Q: A glycine, all backbone and no side chain, sits just past a helix in this site. The target is the HTH gntR-type domain of an uncharacterized Agrobacterium vitis transcriptional regulator from the TAR-I ttuE-ttuC' intergenic region.

Its sequence: AGRVSAAYHAIRNAIRTNVFPPGYQAAEIEIARQLGMSRTPVHEAMARLQEDGLVRILPKKGIIICAL

The starting nanobody: DVQLVESGGGLVQPGGSLRLSCAASGFTFSDYNMGWFRQAPGKEREFIGAIASADDRTYYADSEQGRFTISRDNSKNTLYLQMNSLRPEDTAVYYCAKVFGVYRELLSTRVVDYWGQGTLVTVSS

This is the structural model for those sequences.
Amino acid sequence: AGRVSAAYHAIRNAIRTNVFPPGYQAAEIEIARQLGMSRTPVHEAMARLQEDGLVRILPKKGIIICAL
Amino acid sequence: DVQLVESGGGLVQPGGSLRLSCAASGFTFSDYNMGWFRQAPGKEREFIGAIASADDRTYYADSEQGRFTISRDNSKNTLYLQMNSLRPEDTAVYYCAKVFGVYRELLSTRVVDYWGQGTLVTVSS
Repeated sequence: AGRVSAAYHAIRNAIRTNVFPPGYQAAEIEIARQLGMSRTPVHEAMARLQEDGLVRILPKKGIIICAL
Repeated sequence: DVQLVESGGGLVQPGGSLRLSCAASGFTFSDYNMGWFRQAPGKEREFIGAIASADDRTYYADSEQGRFTISRDNSKNTLYLQMNSLRPEDTAVYYCAKVFGVYRELLSTRVVDYWGQGTLVTVSS
């Protein structure tokens, strides 16, 4: 709910401001640590981020930030 | 509407202490990271530190050297900055901020979602 929305916006802002640049690849737990958030809401935000074209979920490897 | 209202600024002598408060409204305070910044006359706004929503872990700019302590009270929707051993170079407008990060890779004004209005701290004899 609120925590998932917070995670979505935090990740989108990090991408928009090039804190997470295109091609950056990390596990979800590392992304959560860098954002100061729990892993669960970060994980739940990933589907929406992928739907929006901002990340790609890489099975067993984590996620990668998409190029525009 | 998000509102962040800082208070507690004022005139203090060198070596003194001051506690700033930031009253937050318009969002679920406990869900979001919060930070403190300051802007001295003629300088760019500078990161002081942040507190993570997940576990209240605190992160400080290297320049602060342990004189400042960030805390929050989720029951009062309030962020605090305790400043000790104040020096004239600490004179600045201090800003509360709702932020999207806490680690050094994210220590820039580009991760600030909303700024408070600021409170002036003057450290002078």

How do they meet?

A: All structures and outcomes here are computed predictions, and real binding may differ. Numbering runs sequentially along each chain, without an antibody scheme. That glycine is target Gly36, and the binder's CDR2 loop lies against it. CDR1 reaches target Arg3, Ala6 and Leu35, while CDR3 covers residues between target His9 and Val19, plus Arg33 and Gln34.

Q: Binder change p.Gly101Thr: keep or toss, binding-wise?

A: Either, as predicted binding is about the same. In CDR3, Gly101 only grazes target Gln34 and Leu35. The threonine variant cannot be placed reliably, so its contacts are unknown. The starting design remains the baseline, the best so far, on which each variant is built.

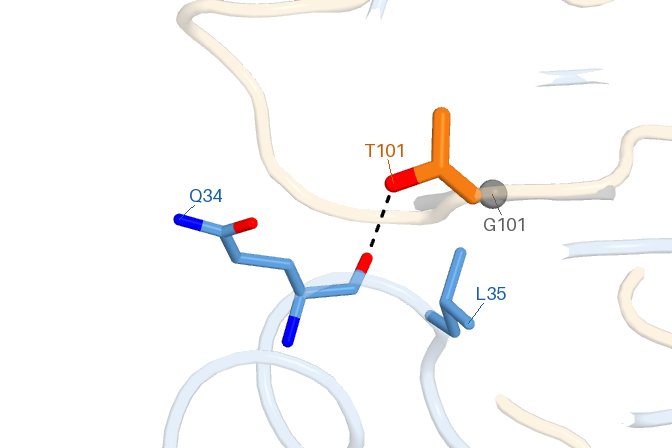
Binder change p.Gly101Thr near target Gln34 and Leu35, with the old residue gray, the new one orange and target residues blue. Dashes in these pictures mark polar contacts in a single prediction; some don't hold up in repeat predictions, and the text doesn't count them.

Q: Does p.Phe100Asp make this a weaker binder?

A: Yes, it is predicted to be weaker. Phe100 in CDR3 rests against target His9, Ala10 and Asn13, and with aspartate the docking is uncertain. A short, charged side chain probably covers that helix face poorly.

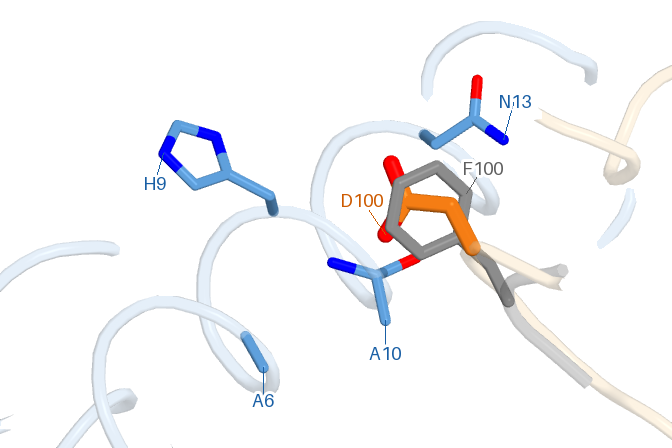
The p.Phe100Asp change with target Ala6, His9, Ala10 and Asn13.

Q: Hypothetically, would p.Val111His make binding worse or better?

A: Better, by prediction. Val111 in CDR3 just brushes target Asn13 and Val19, whereas histidine leans on target Thr17 and hydrogen-bonds to it, which a valine side chain cannot do. Elsewhere, binder Val102 gains a backbone hydrogen bond with target Leu35, and binder Leu106 leaves target Val19. This becomes the baseline.

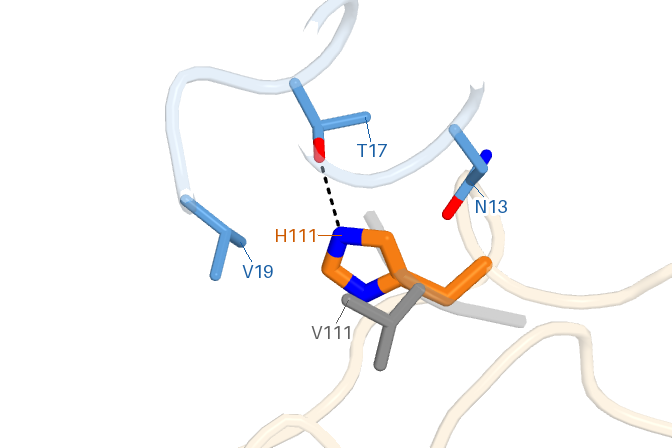
The p.Val111His change with target Asn13, Thr17 and Val19.

Q: For p.Arg104Leu, which direction does binding move?

A: Steeply downward in the prediction. Arg104 in CDR3 has no consistent contact with the target, yet leucine leaves the complex poorly defined. The contacts do not explain this loss.

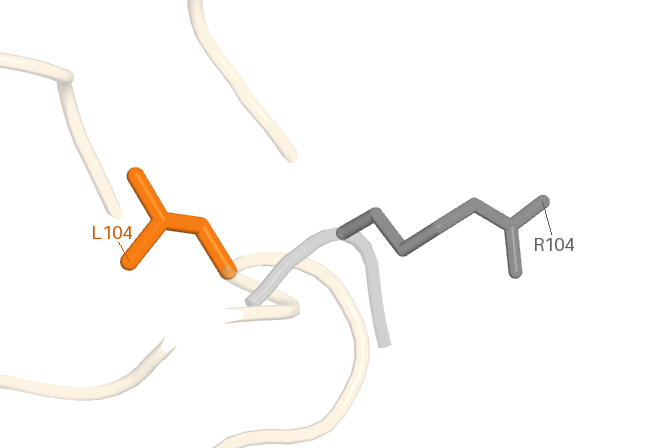
The p.Arg104Leu change, with the old binder overlaid on the new pose.

Q: Does p.Asp31Trp damage the interface?

A: Yes, binding is expected to suffer. Asp31 in CDR1 lies against target Arg3, and no dependable arrangement emerges with tryptophan. A small acid plausibly suits that positive neighbor better than a bulky, neutral ring.

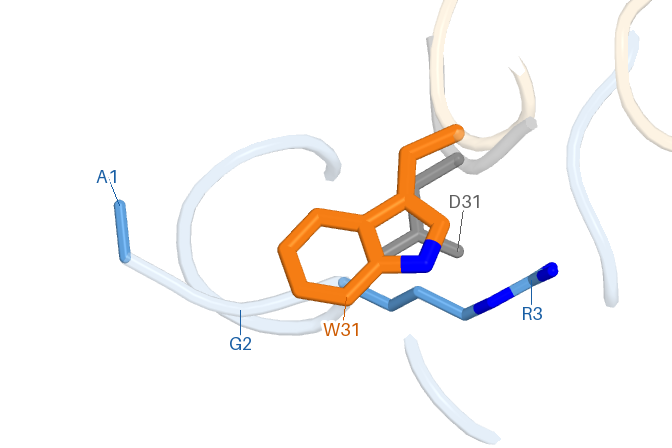
The p.Asp31Trp change with target Ala1, Gly2 and Arg3.

Q: How would p.Asn33Tyr alter the interaction?

A: It is predicted to weaken it greatly. Asn33 in CDR1 hydrogen-bonds to the backbone of target Leu35. With tyrosine the binder's placement is doubtful, perhaps because the ring cannot fit where the small amide does.

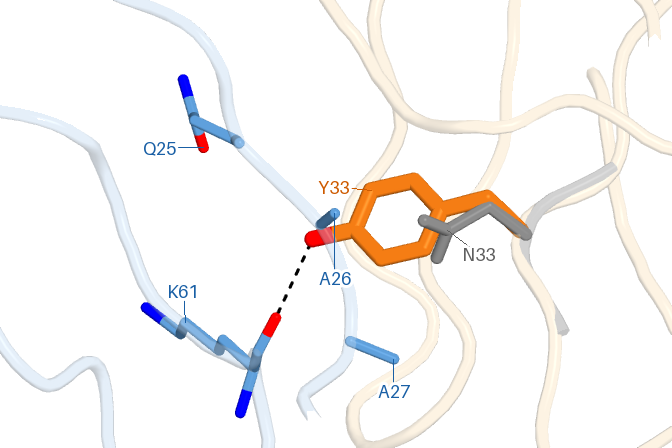
The p.Asn33Tyr change, with the old binder overlaid on the new pose, beside target Gln25, Ala26, Ala27 and Lys61.

Q: Keep or toss p.Ala54Leu?

A: Toss, since modelled binding is far worse. Ala54 in CDR2 pairs its backbone with that of target Gly36 and touches target Met37. The leucine variant has no clear fit, and its extra bulk may hold the backbones apart.

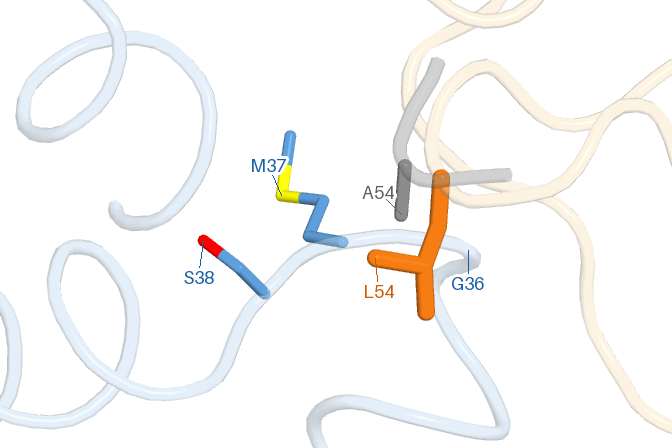
The p.Ala54Leu change with target Gly36, Met37 and Ser38.

Q: Is the p.Tyr103Val variant a weaker binder?

A: Yes, far weaker as computed. In this baseline, Tyr103 of CDR3 sits against target Val19 and Leu35. Valine gives no trustworthy complex and probably lacks the ring's reach and surface.

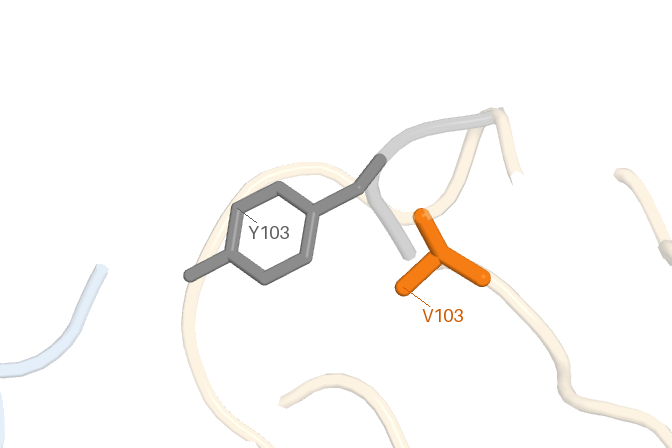
The p.Tyr103Val change, with the old binder overlaid on the new pose.

Q: Would p.Phe100Gln make binding worse or better?

A: Better, the prediction says. Glutamine gives up the ring's contact with target His9, stays against Ala10 and hydrogen-bonds to Asn13, suggesting that a long amide suits this partly polar face.

Its neighbors shift too. Binder Val102 moves its backbone hydrogen bond from target Leu35 to Gln34 and settles against Gly36. Binder Glu105 meets target Val19, while binder Tyr103 leaves target Val19 and Leu35. The baseline now carries Gln100 and His111.

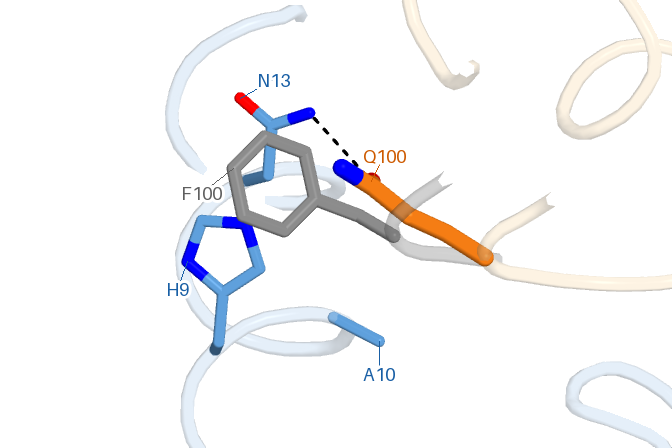
The p.Phe100Gln change with target His9, Ala10 and Asn13.

Q: Which way does binding go with p.Gln100Ser?

A: Predicted binding falls sharply. Glutamine's contact with target Ala10 and hydrogen bond to Asn13 give way to an uncertain docking. Serine, like aspartate, is polar but short, so reach seems to matter here.

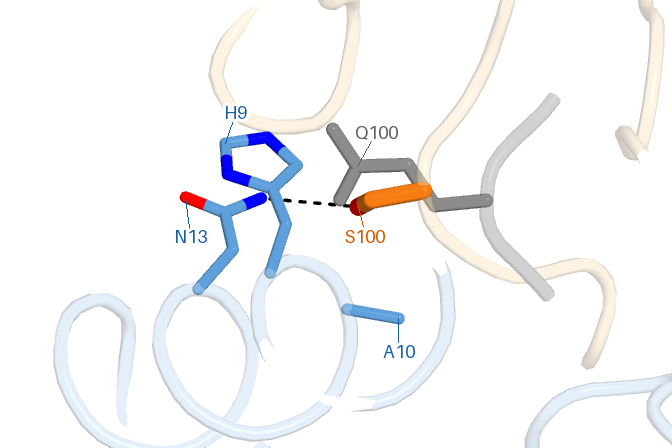
The p.Gln100Ser change with target His9, Ala10 and Asn13.

Q: Can you tell me whether p.Arg110Pro harms the interface?

A: Yes, binding is expected to suffer badly. Arg110 in CDR3 only skims target Asn13, Thr17 and Val19 in this baseline, but proline leaves the complex unresolved. Those light contacts hardly explain the loss, though proline's constrained backbone may distort the loop.

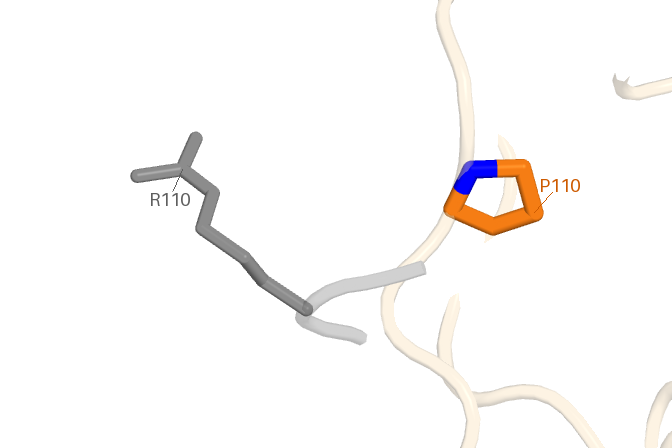
The p.Arg110Pro change, with the old binder overlaid on the new pose.

Q: How would p.Asn33Tyr affect the interaction on the present baseline?

A: It would again weaken it greatly, according to the model. Binder Asn33 now touches target Gly36 as well as bonding to the Leu35 backbone, and the tyrosine variant still finds no convincing placement.

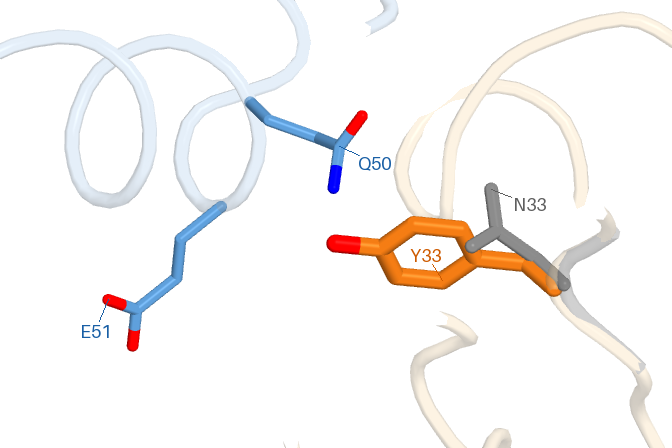
The p.Asn33Tyr change, with the old binder overlaid on the new pose, beside target Gln50 and Glu51.

Q: And p.Tyr103Leu: keep or toss?

A: Toss, because predicted binding is far worse. Binder Tyr103 now rests on target Gln34, and with leucine the fit is unclear. Neither valine nor leucine replaces it, which suggests that the flat ring or its hydroxyl offers something hydrophobicity alone does not.

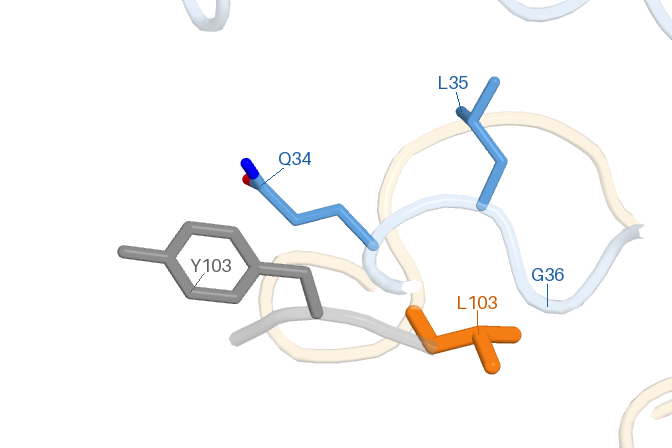
The p.Tyr103Leu change with target Gln34, Leu35 and Gly36.

Q: Does p.Asn33Leu make this a weaker binder?

A: Yes, it is predicted to be much weaker. Asparagine touches target Gly36 and hydrogen-bonds to the target Leu35 backbone. Leucine is close in size, but its side chain cannot make that bond, and the docking becomes unreliable. Taken with tyrosine, this suggests the position needs both compactness and polarity.

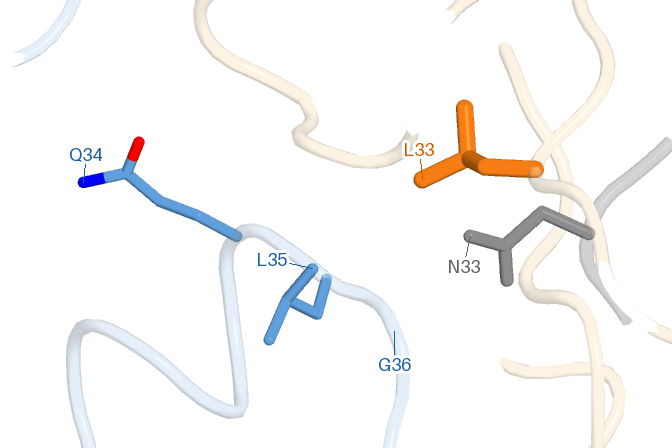
The p.Asn33Leu change with target Gln34, Leu35 and Gly36.

Q: Would binding be worse or better with p.Val102Trp?

A: Far worse, as modelled. Val102 in CDR3 shares a backbone hydrogen bond with target Gln34 and nestles against target Gly36. Tryptophan yields no reliable complex, probably because so close an approach leaves little room for its rings.

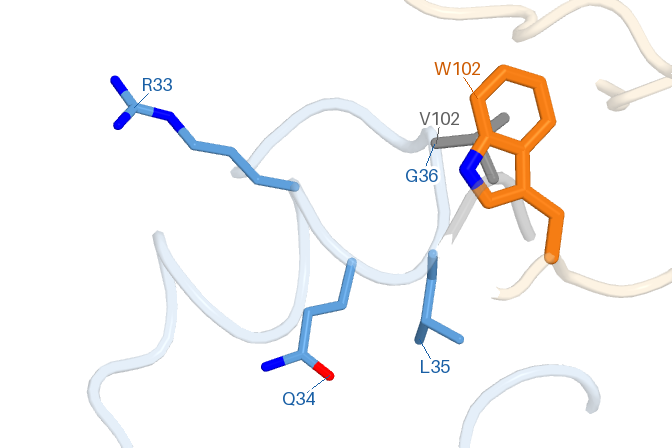
The p.Val102Trp change with target Arg33, Gln34, Leu35 and Gly36.

Q: For p.Ser53Gly, which direction does binding move?

A: Steeply upward in the prediction, making this the new baseline. Ser53 in CDR2 hydrogen-bonds to the backbone of target Gly36 through both its own backbone and its hydroxyl. Glycine merely grazes that residue, and binder Ala52 loses its contact there too. Lost contacts do not explain a gain, though a smaller, more flexible residue may relieve crowding or strain in the loop.

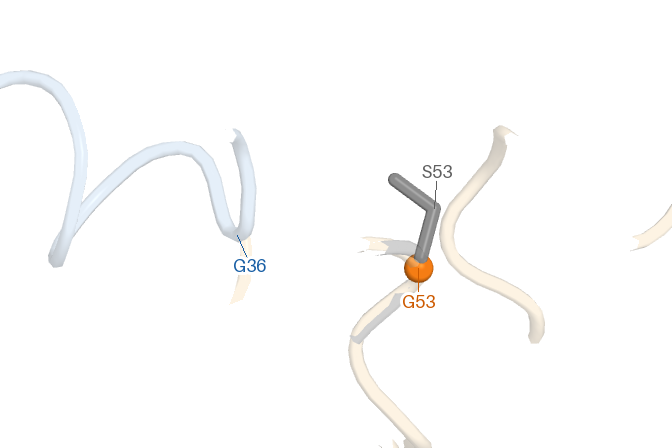
The p.Ser53Gly change with target Gly36.

Q: Which design comes out best overall?

A: The p.Ser53Gly/p.Phe100Gln/p.Val111His variant, which is predicted to bind far better than the starting design, with a confidently modelled interface.

Its sequence: DVQLVESGGGLVQPGGSLRLSCAASGFTFSDYNMGWFRQAPGKEREFIGAIAGADDRTYYADSEQGRFTISRDNSKNTLYLQMNSLRPEDTAVYYCAKVQGVYRELLSTRHVDYWGQGTLVTVSS

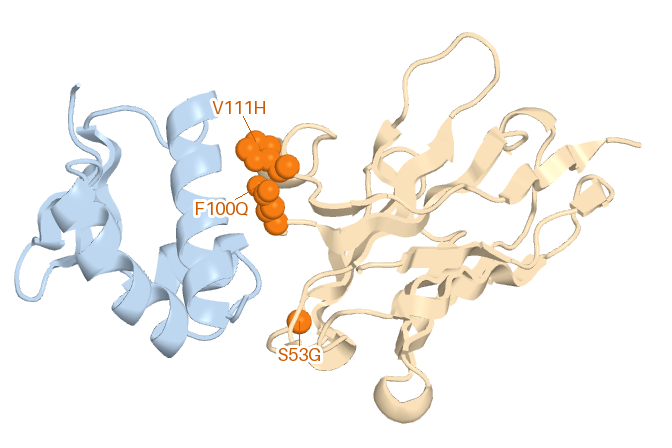
The whole final complex, with the target pale blue, the binder pale orange and the side chains that differ from the start as orange spheres.

Q: What does this target want from a binder?

A: The predictions favor a close fit to the target backbone from Gln34 to Gly36. Binder Asn33 offers it a compact amide, while binder Ala54 and Val102 make backbone hydrogen bonds and seem to need modest side chains. At binder position 53 glycine is preferred to serine, and at 103, against target Gln34, tyrosine is preferred to valine or leucine.

Along the target helix bearing Asn13 and Thr17, they favor side chains that can both pack and hydrogen-bond, namely binder Gln100 and His111. Binder Glu105 and Leu106 cover target Val19 nearby, and binder Asp31 and Tyr32 lie against target Arg3.

On the binder, the predictions argue against added bulk at 31, 33, 54 and 102, a nonpolar side chain at 33, short ones at 100 and proline at 110. They also favor keeping Arg104, even though it has no steady contact with the target.